# Substitutions in a nanobody against ribosomal protein uL14c

An arginine on one of the target's strands stood out at this site, offering charge, hydrogen bonds and a long side chain to lie against. Near it was a hydrophobic surface rich in isoleucine. The target was the large ribosomal subunit protein uL14c of Gnetum parvifolium, and the binder was a nanobody.

Target sequence: MIQSQTFLNIADNSGARKIMCIRVVGTTYQKYAYIGDIIIAIIKEVVPNTKMEKSEIVRAVVIRTSKEFQRDDGMRIRSDDNAAIIIDQKGNPKGTRVFGPVLQELRQWNFTKIISLAPEVL

Starting nanobody: QLQLVESGGGLVQPGGSLRLSCEASGFTSGIDLMGWYRQAPGKQRELVAFIFSDDEPGYADSVKGRFTISRDNAKNTVYLQMNSLRPEDTAIYYCAAYYISITSLDSYWGKGTPVTVSS

A model of the two together, with the target as the first chain:
Amino acid sequence: MIQSQTFLNIADNSGARKIMCIRVVGTTYQKYAYIGDIIIAIIKEVVPNTKMEKSEIVRAVVIRTSKEFQRDDGMRIRSDDNAAIIIDQKGNPKGTRVFGPVLQELRQWNFTKIISLAPEVL
Amino acid sequence: QLQLVESGGGLVQPGGSLRLSCEASGFTSGIDLMGWYRQAPGKQRELVAFIFSDDEPGYADSVKGRFTISRDNAKNTVYLQMNSLRPEDTAIYYCAAYYISITSLDSYWGKGTPVTVSS
């Protein structure tokens, strides 16, 4: 379950490596973030020589979770990690590549740019 | 003209206390998140504490138990009570304010207030 104080890996080439969730952006009283949710997070680790800074507050989209997700056809999907990508002030991916697979459901949630940057859509 | 004005900095002996204030003006809607950063010479700026409009706070590990953040939403003011101060707390302390939405994250910064902890 992704909530406040949950650490997530960054699965893009934005310059951040790890973030910690501090709030889920969404409908009222939402405590947990699921795939496709936007979170507010603090950058905990960065790649050397990047414009990203530790302690910077960012928005990120959750793209993988270790909690099982069930599709309409009954297929169950989960990941070995919790992963997110960083989005900029305008809601676009900050990086130019996404690492690892993403779910096709992101398209229906208006994250088609994320899908276009991923190597594999499940 | 959105403005954040910090106050309450100064010189204090180790083990002493200071209370920082940051007043936000010109903001037309409620501020979602306010916080304090600090930056010592030659070091990266670091987040010290933050607090959401529902008064949920968060702290850096280095200040937990010594610093307390609070806010007064009616005055658009955030406070940082700093106790048991150490020389390593010496820095310029900056106030930050954030508007958070599904479509954006907008940040605003004060000019900073210096804090010096030395004998």

Every structure and outcome here was computed rather than measured, with each effect obtained by comparing predicted interfaces. Numbering is sequential along each chain and follows no antibody scheme.

That arginine, target R59, initially met the binder's third complementarity-determining region (CDR3). Binder CDR2 covered target I22, R23 and I42, while binder framework residues Y37 and L47 hydrogen-bonded to target S55. Each mutant was compared with the parent sequence, meaning the best design up to that point.

## I102Q and S104Q

In CDR3, the backbone of binder I102 hydrogen-bonded to target R59, while binder S104 only grazed target R59 and Q89. The model suggested that glutamine at both positions left recognition about unchanged, so the parent sequence stayed.

Binder Q102 kept the backbone bond, lay against target V25 and hydrogen-bonded to its backbone. Binder T103, however, lost its bond to target R59, which may have offset the gain.

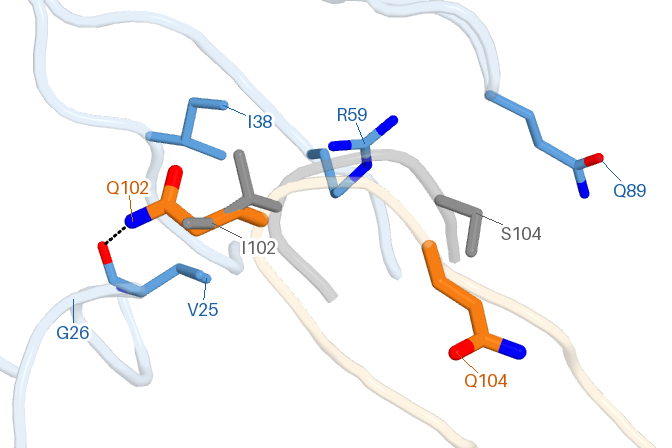
I102Q and S104Q near target V25, R59 and Q89, with old side chains gray, new ones orange and target residues blue. These views use one predicted model apiece and draw its polar contacts as dashes; the text counts only contacts that most of the models share.

## L33W, T103D and L105Y

Binder L33, in CDR1, brushed target I22 and I57. In CDR3, the T103 backbone bonded to target R59, and binder L105 rested on target I57, V58 and R59. This mutant's predicted binding fell far below that of the parent sequence, and it was dropped.

No reliable complex emerged. Bulky aromatics may have crowded spaces that suited leucine, but the aspartate could also have contributed.

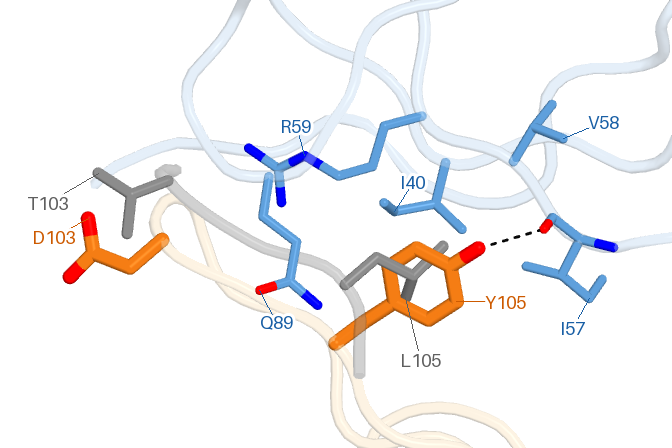
L105Y and T103D with target I57, V58, R59 and Q89.

## Y98W and T103P

Binder Y98, in CDR3, lay against target I57, and binder T103 made its backbone bond to target R59. With tryptophan and proline in place, the binder was expected to bind about as well as before, and neither was retained.

Binder W98 still covered target I57, and binder P103 met target Q89. The backbone of binder I102 switched from target R59 to Q89, that of binder I100 picked up target R59, and binder L105 left target I57 and V58. Proline probably reshaped the loop, exchanging contacts without net benefit.

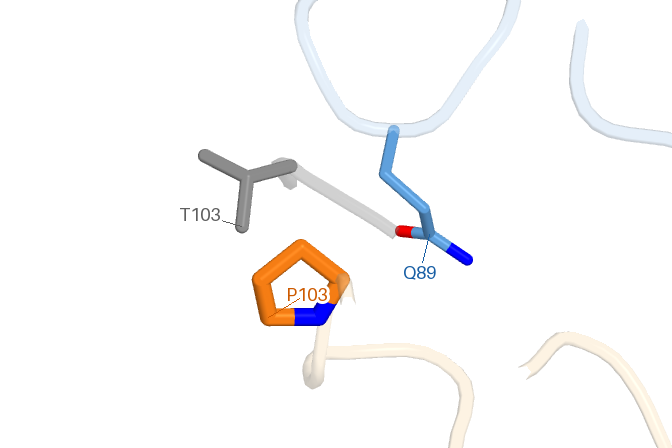
T103P beside target Q89, with the old binder laid onto the new pose.

## G30L and T103K

Binder G30, in CDR1, had no lasting contact with the target, while binder T103 held target R59 through its backbone. The computed effect on binding was slightly positive, and this mutant became the parent sequence.

Binder L30 found no steady partner either, and K103 kept the same backbone bond. The contacts did not explain the small gain.

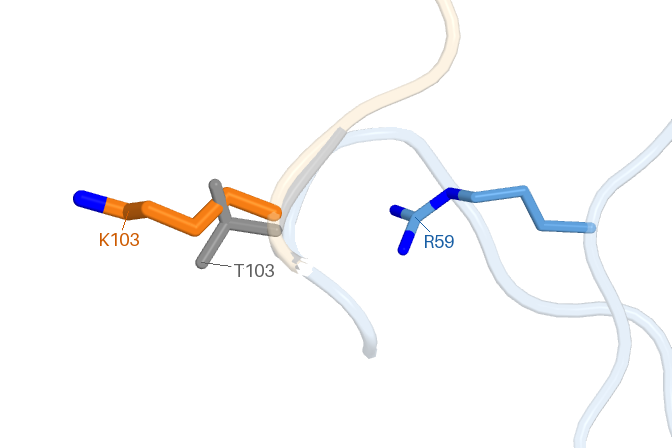
T103K beside target R59.

## L33E and F50Y

Binder L33 now rested on target I57, and binder F50, in CDR2, covered target I22 and I42. The model suggested that these substitutions severely hindered recognition, and they were discarded.

The binder could not be placed with confidence. Burying a carboxylate or hydroxyl among isoleucines removes its water without supplying a polar partner, a plausible cost for either substitution.

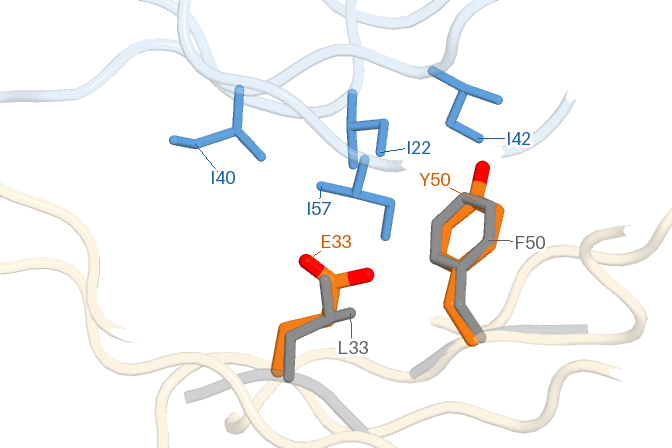
L33E and F50Y with target I22, I40, I42 and I57.

## I102L, L105M and D106N

Binder I102 now touched target V25 as well as bonding to target R59. Binder L105 lay along target I57, V58 and R59, and binder D106 had no regular partner. This mutant outperformed the parent sequence in predicted binding and replaced it.

Binder L102 additionally reached target I38, while binder M105 kept leucine's packing and added a backbone-to-backbone hydrogen bond with target Q89. Binder F52 gained target I40, and a backbone bond to target R59 passed from binder K103 to S101. Differently shaped hydrophobic side chains may have seated the loop better, though no substitution was tested alone.

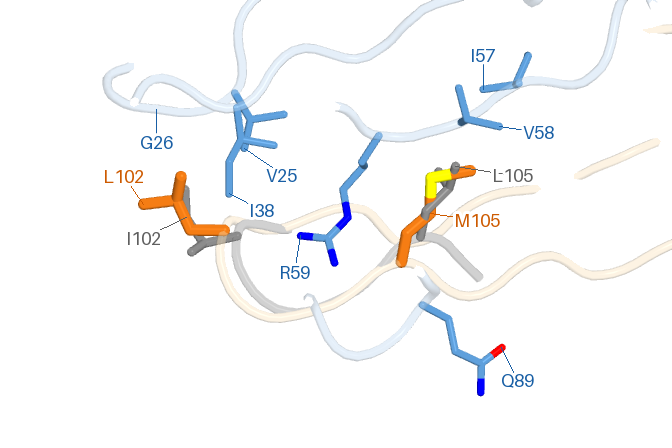
L105M and I102L with target V25, I38, I57, R59 and Q89.

## L33M and M105L

Binder L33 touched target I57, while binder M105 spanned target I57 to R59 and bonded to the backbone of target Q89. With these substitutions in place, the binder was expected to bind less well, so the parent sequence stood.

Both positions kept their packing partners, but the bond to target Q89 disappeared and binder F52 left target I40. New CDR3 contacts with target V25, G26 and R59 apparently did not compensate. This reversal was consistent with methionine suiting position 105, although L33M may have shared the blame.

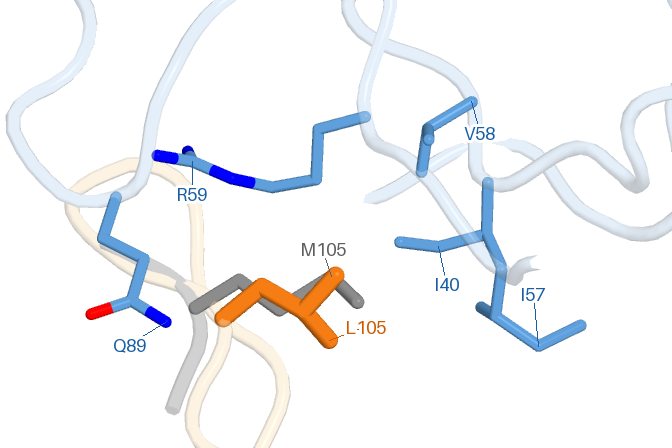
M105L with target I57, V58, R59 and Q89.

## I100V, S101Q and M105Q

In CDR3, binder I100 pressed against target I40 and R59, the binder S101 backbone bonded to target R59, and binder M105 engaged target I57 to R59 and Q89. The modelled effect on binding was strongly negative, and the mutant was set aside.

Its placement was too uncertain to assign contacts. Shortening one hydrophobic side chain and making another polar may have undermined the loop's packing, with the role of S101Q unresolved.

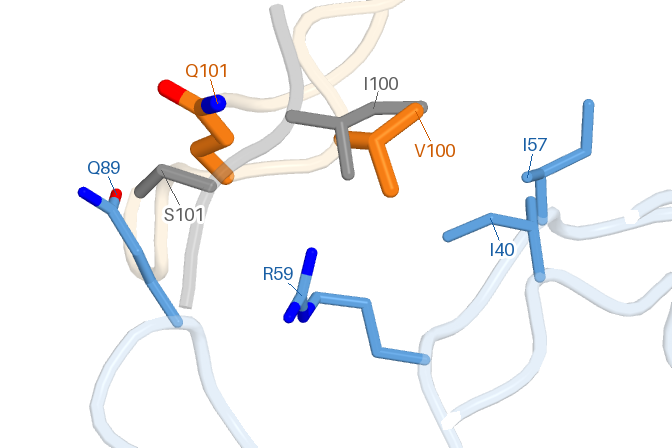
I100V and S101Q near target I40 and R59, with the old binder laid onto the new pose.

## S101D and K103Q

Binder S101 offered its backbone to target R59, while binder K103 only skimmed target R59, Q89, K90 and G91. This mutant was predicted to bind much like the parent sequence, which was kept.

Binder D101 and Q103 reproduced those contacts. The aspartate formed no salt bridge with target R59, which suggested that placing an opposite charge nearby was not enough.

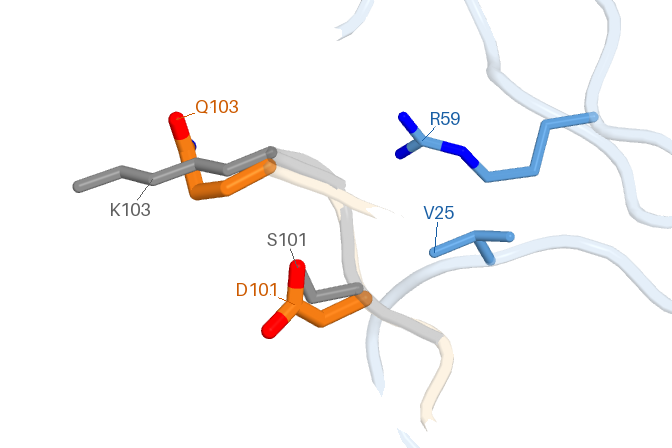
K103Q and S101D with target V25 and R59.

## F52W, D54Y and S101H

In CDR2, binder F52 covered target I22, R23 and I40, and binder D54 formed a salt bridge with target R23. Binder S101 bonded to target R59. The model suggested that the substitutions greatly impaired recognition, and none was carried forward.

Binder W52 lost target I40, while binder Y54 and H101 only grazed their respective target arginines. Binder E56 also lost its salt bridge to target R23, binder L33 left target I57, and binder M105 lost its bond to target Q89. Lost charge pairing and added bulk may together have shifted the interface.

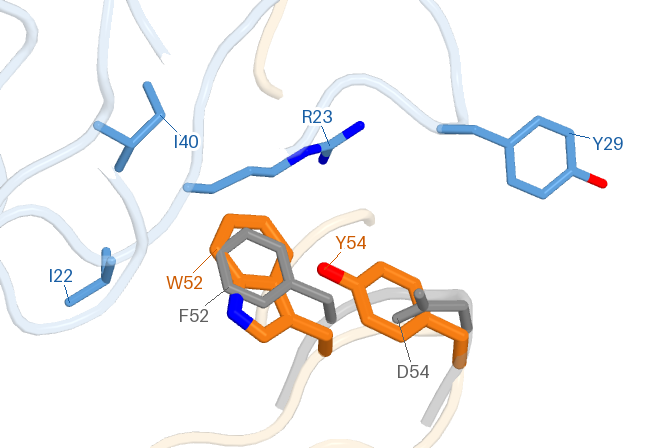
F52W and D54Y with target I22, R23, Y29 and I40.

## Y98W and Y99M

Binder Y98 lay on target I57, while its CDR3 neighbour Y99 made no persistent target contact. This mutant's predicted binding surpassed that of the parent sequence, and both substitutions were carried forward.

Binder W98 stayed on target I57, binder M99 had no steady partner, and binder I100 gained target V25. An indirect adjustment of the loop was possible. Tryptophan could not take the credit alone, particularly as it had brought no gain alongside T103P.

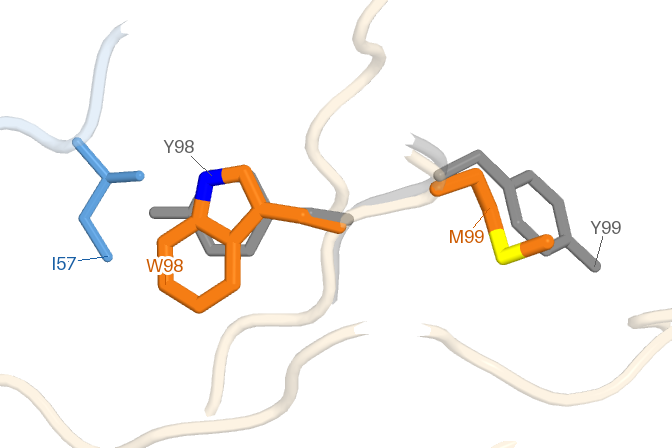
Y98W and Y99M with target I57.

## S29D, M99I and K103R

Binder S29, in CDR1, and M99 lacked stable target contacts, and binder K103 brushed target R59 and Q89 to G91. With these substitutions, the binder was expected to bind about equally well, and the parent sequence remained.

The new side chains were just as peripheral, which probably explained the tolerance, although binder L47 gained contact with target I57.

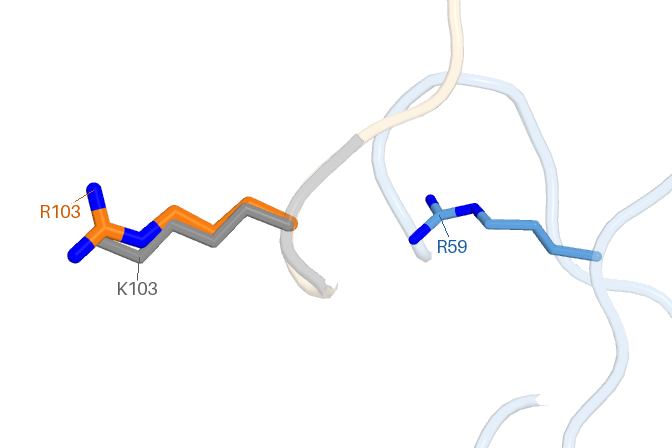
K103R beside target R59.

## M34T and W98Y

Binder M34, in CDR1, had no sustained target contact, and binder W98 rested on target I57. The computed effect on binding was roughly neutral, so the parent sequence was retained.

Binder T34 likewise had no steady partner, and binder Y98 still covered target I57, now joined by binder L47. Binder I100 traded target V25 for R59. Either aromatic ring therefore seemed adequate at position 98.

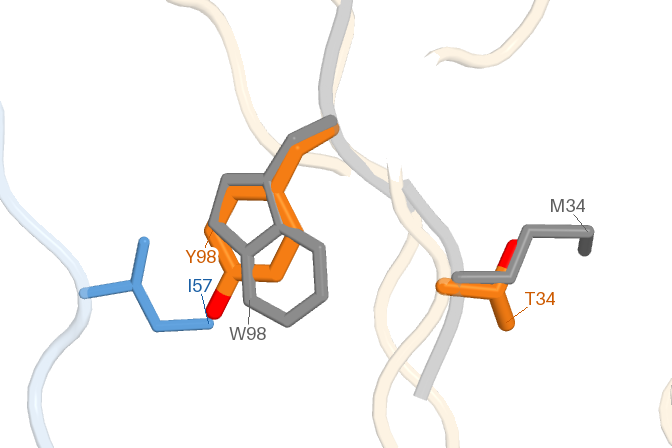
W98Y and M34T with target I57.

## E56W and S104A

Binder E56, in CDR2, by now only skimmed target R23, as binder S104 did target R59 and Q89. This mutant was predicted to bind about as tightly as the parent sequence and was not adopted.

Binder W56 reached target S4, binder A104 kept the same faint contacts, and binder M105 lost target I57. The gain and loss may have balanced.

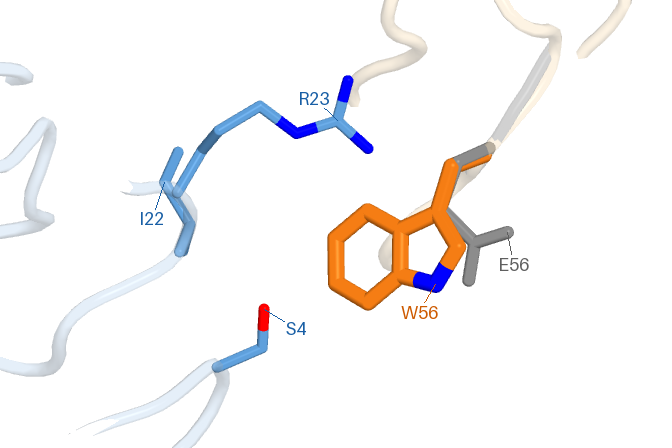
E56W with target S4, I22 and R23.

## The resulting design and what the target wanted

The best design was the mutant that introduced Y98W and Y99M, having inherited G30L, I102L, T103K, L105M and D106N. Its interface was confidently modelled, and its predicted binding was far better than at the start.

Final nanobody: QLQLVESGGGLVQPGGSLRLSCEASGFTSLIDLMGWYRQAPGKQRELVAFIFSDDEPGYADSVKGRFTISRDNAKNTVYLQMNSLRPEDTAIYYCAAWMISLKSMNSYWGKGTPVTVSS

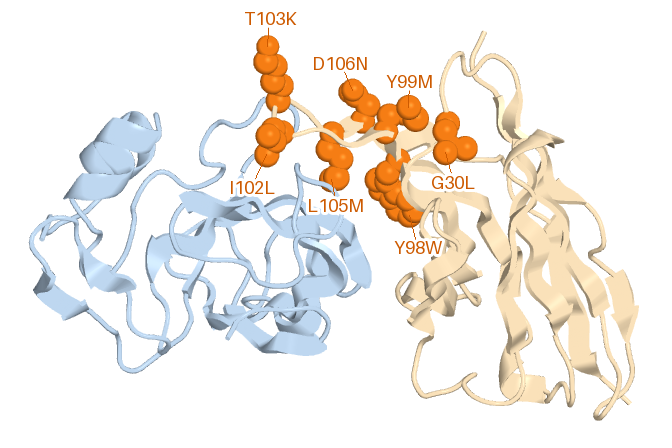
The final complex, with the target pale blue, the binder pale orange and side chains that differ from the start as orange spheres.

The predictions favored hydrophobic cover for the target's isoleucines and V25: leucine at binder positions 33 and 102, phenylalanine at 50 and 52, isoleucine at 100, and tyrosine or tryptophan at 98. They also favored a flexible methionine at 105, lying along target I57 to R59 with its backbone bonded to target Q89.

Polar contacts completed the interface. Binder D54 paired with target R23, the backbones of binder 101 and 102 held target R59, and the unvaried binder residues Y37 and L47 bonded to target S55. Binder positions 103 and 104 tolerated several side chains.

Because substitutions always came in groups, the cautions applied to combinations. The predictions favored avoiding those that put charge, polarity or much extra bulk at binder positions 33, 50 and 105, shortened I100, or enlarged F52 while removing the acid at 54.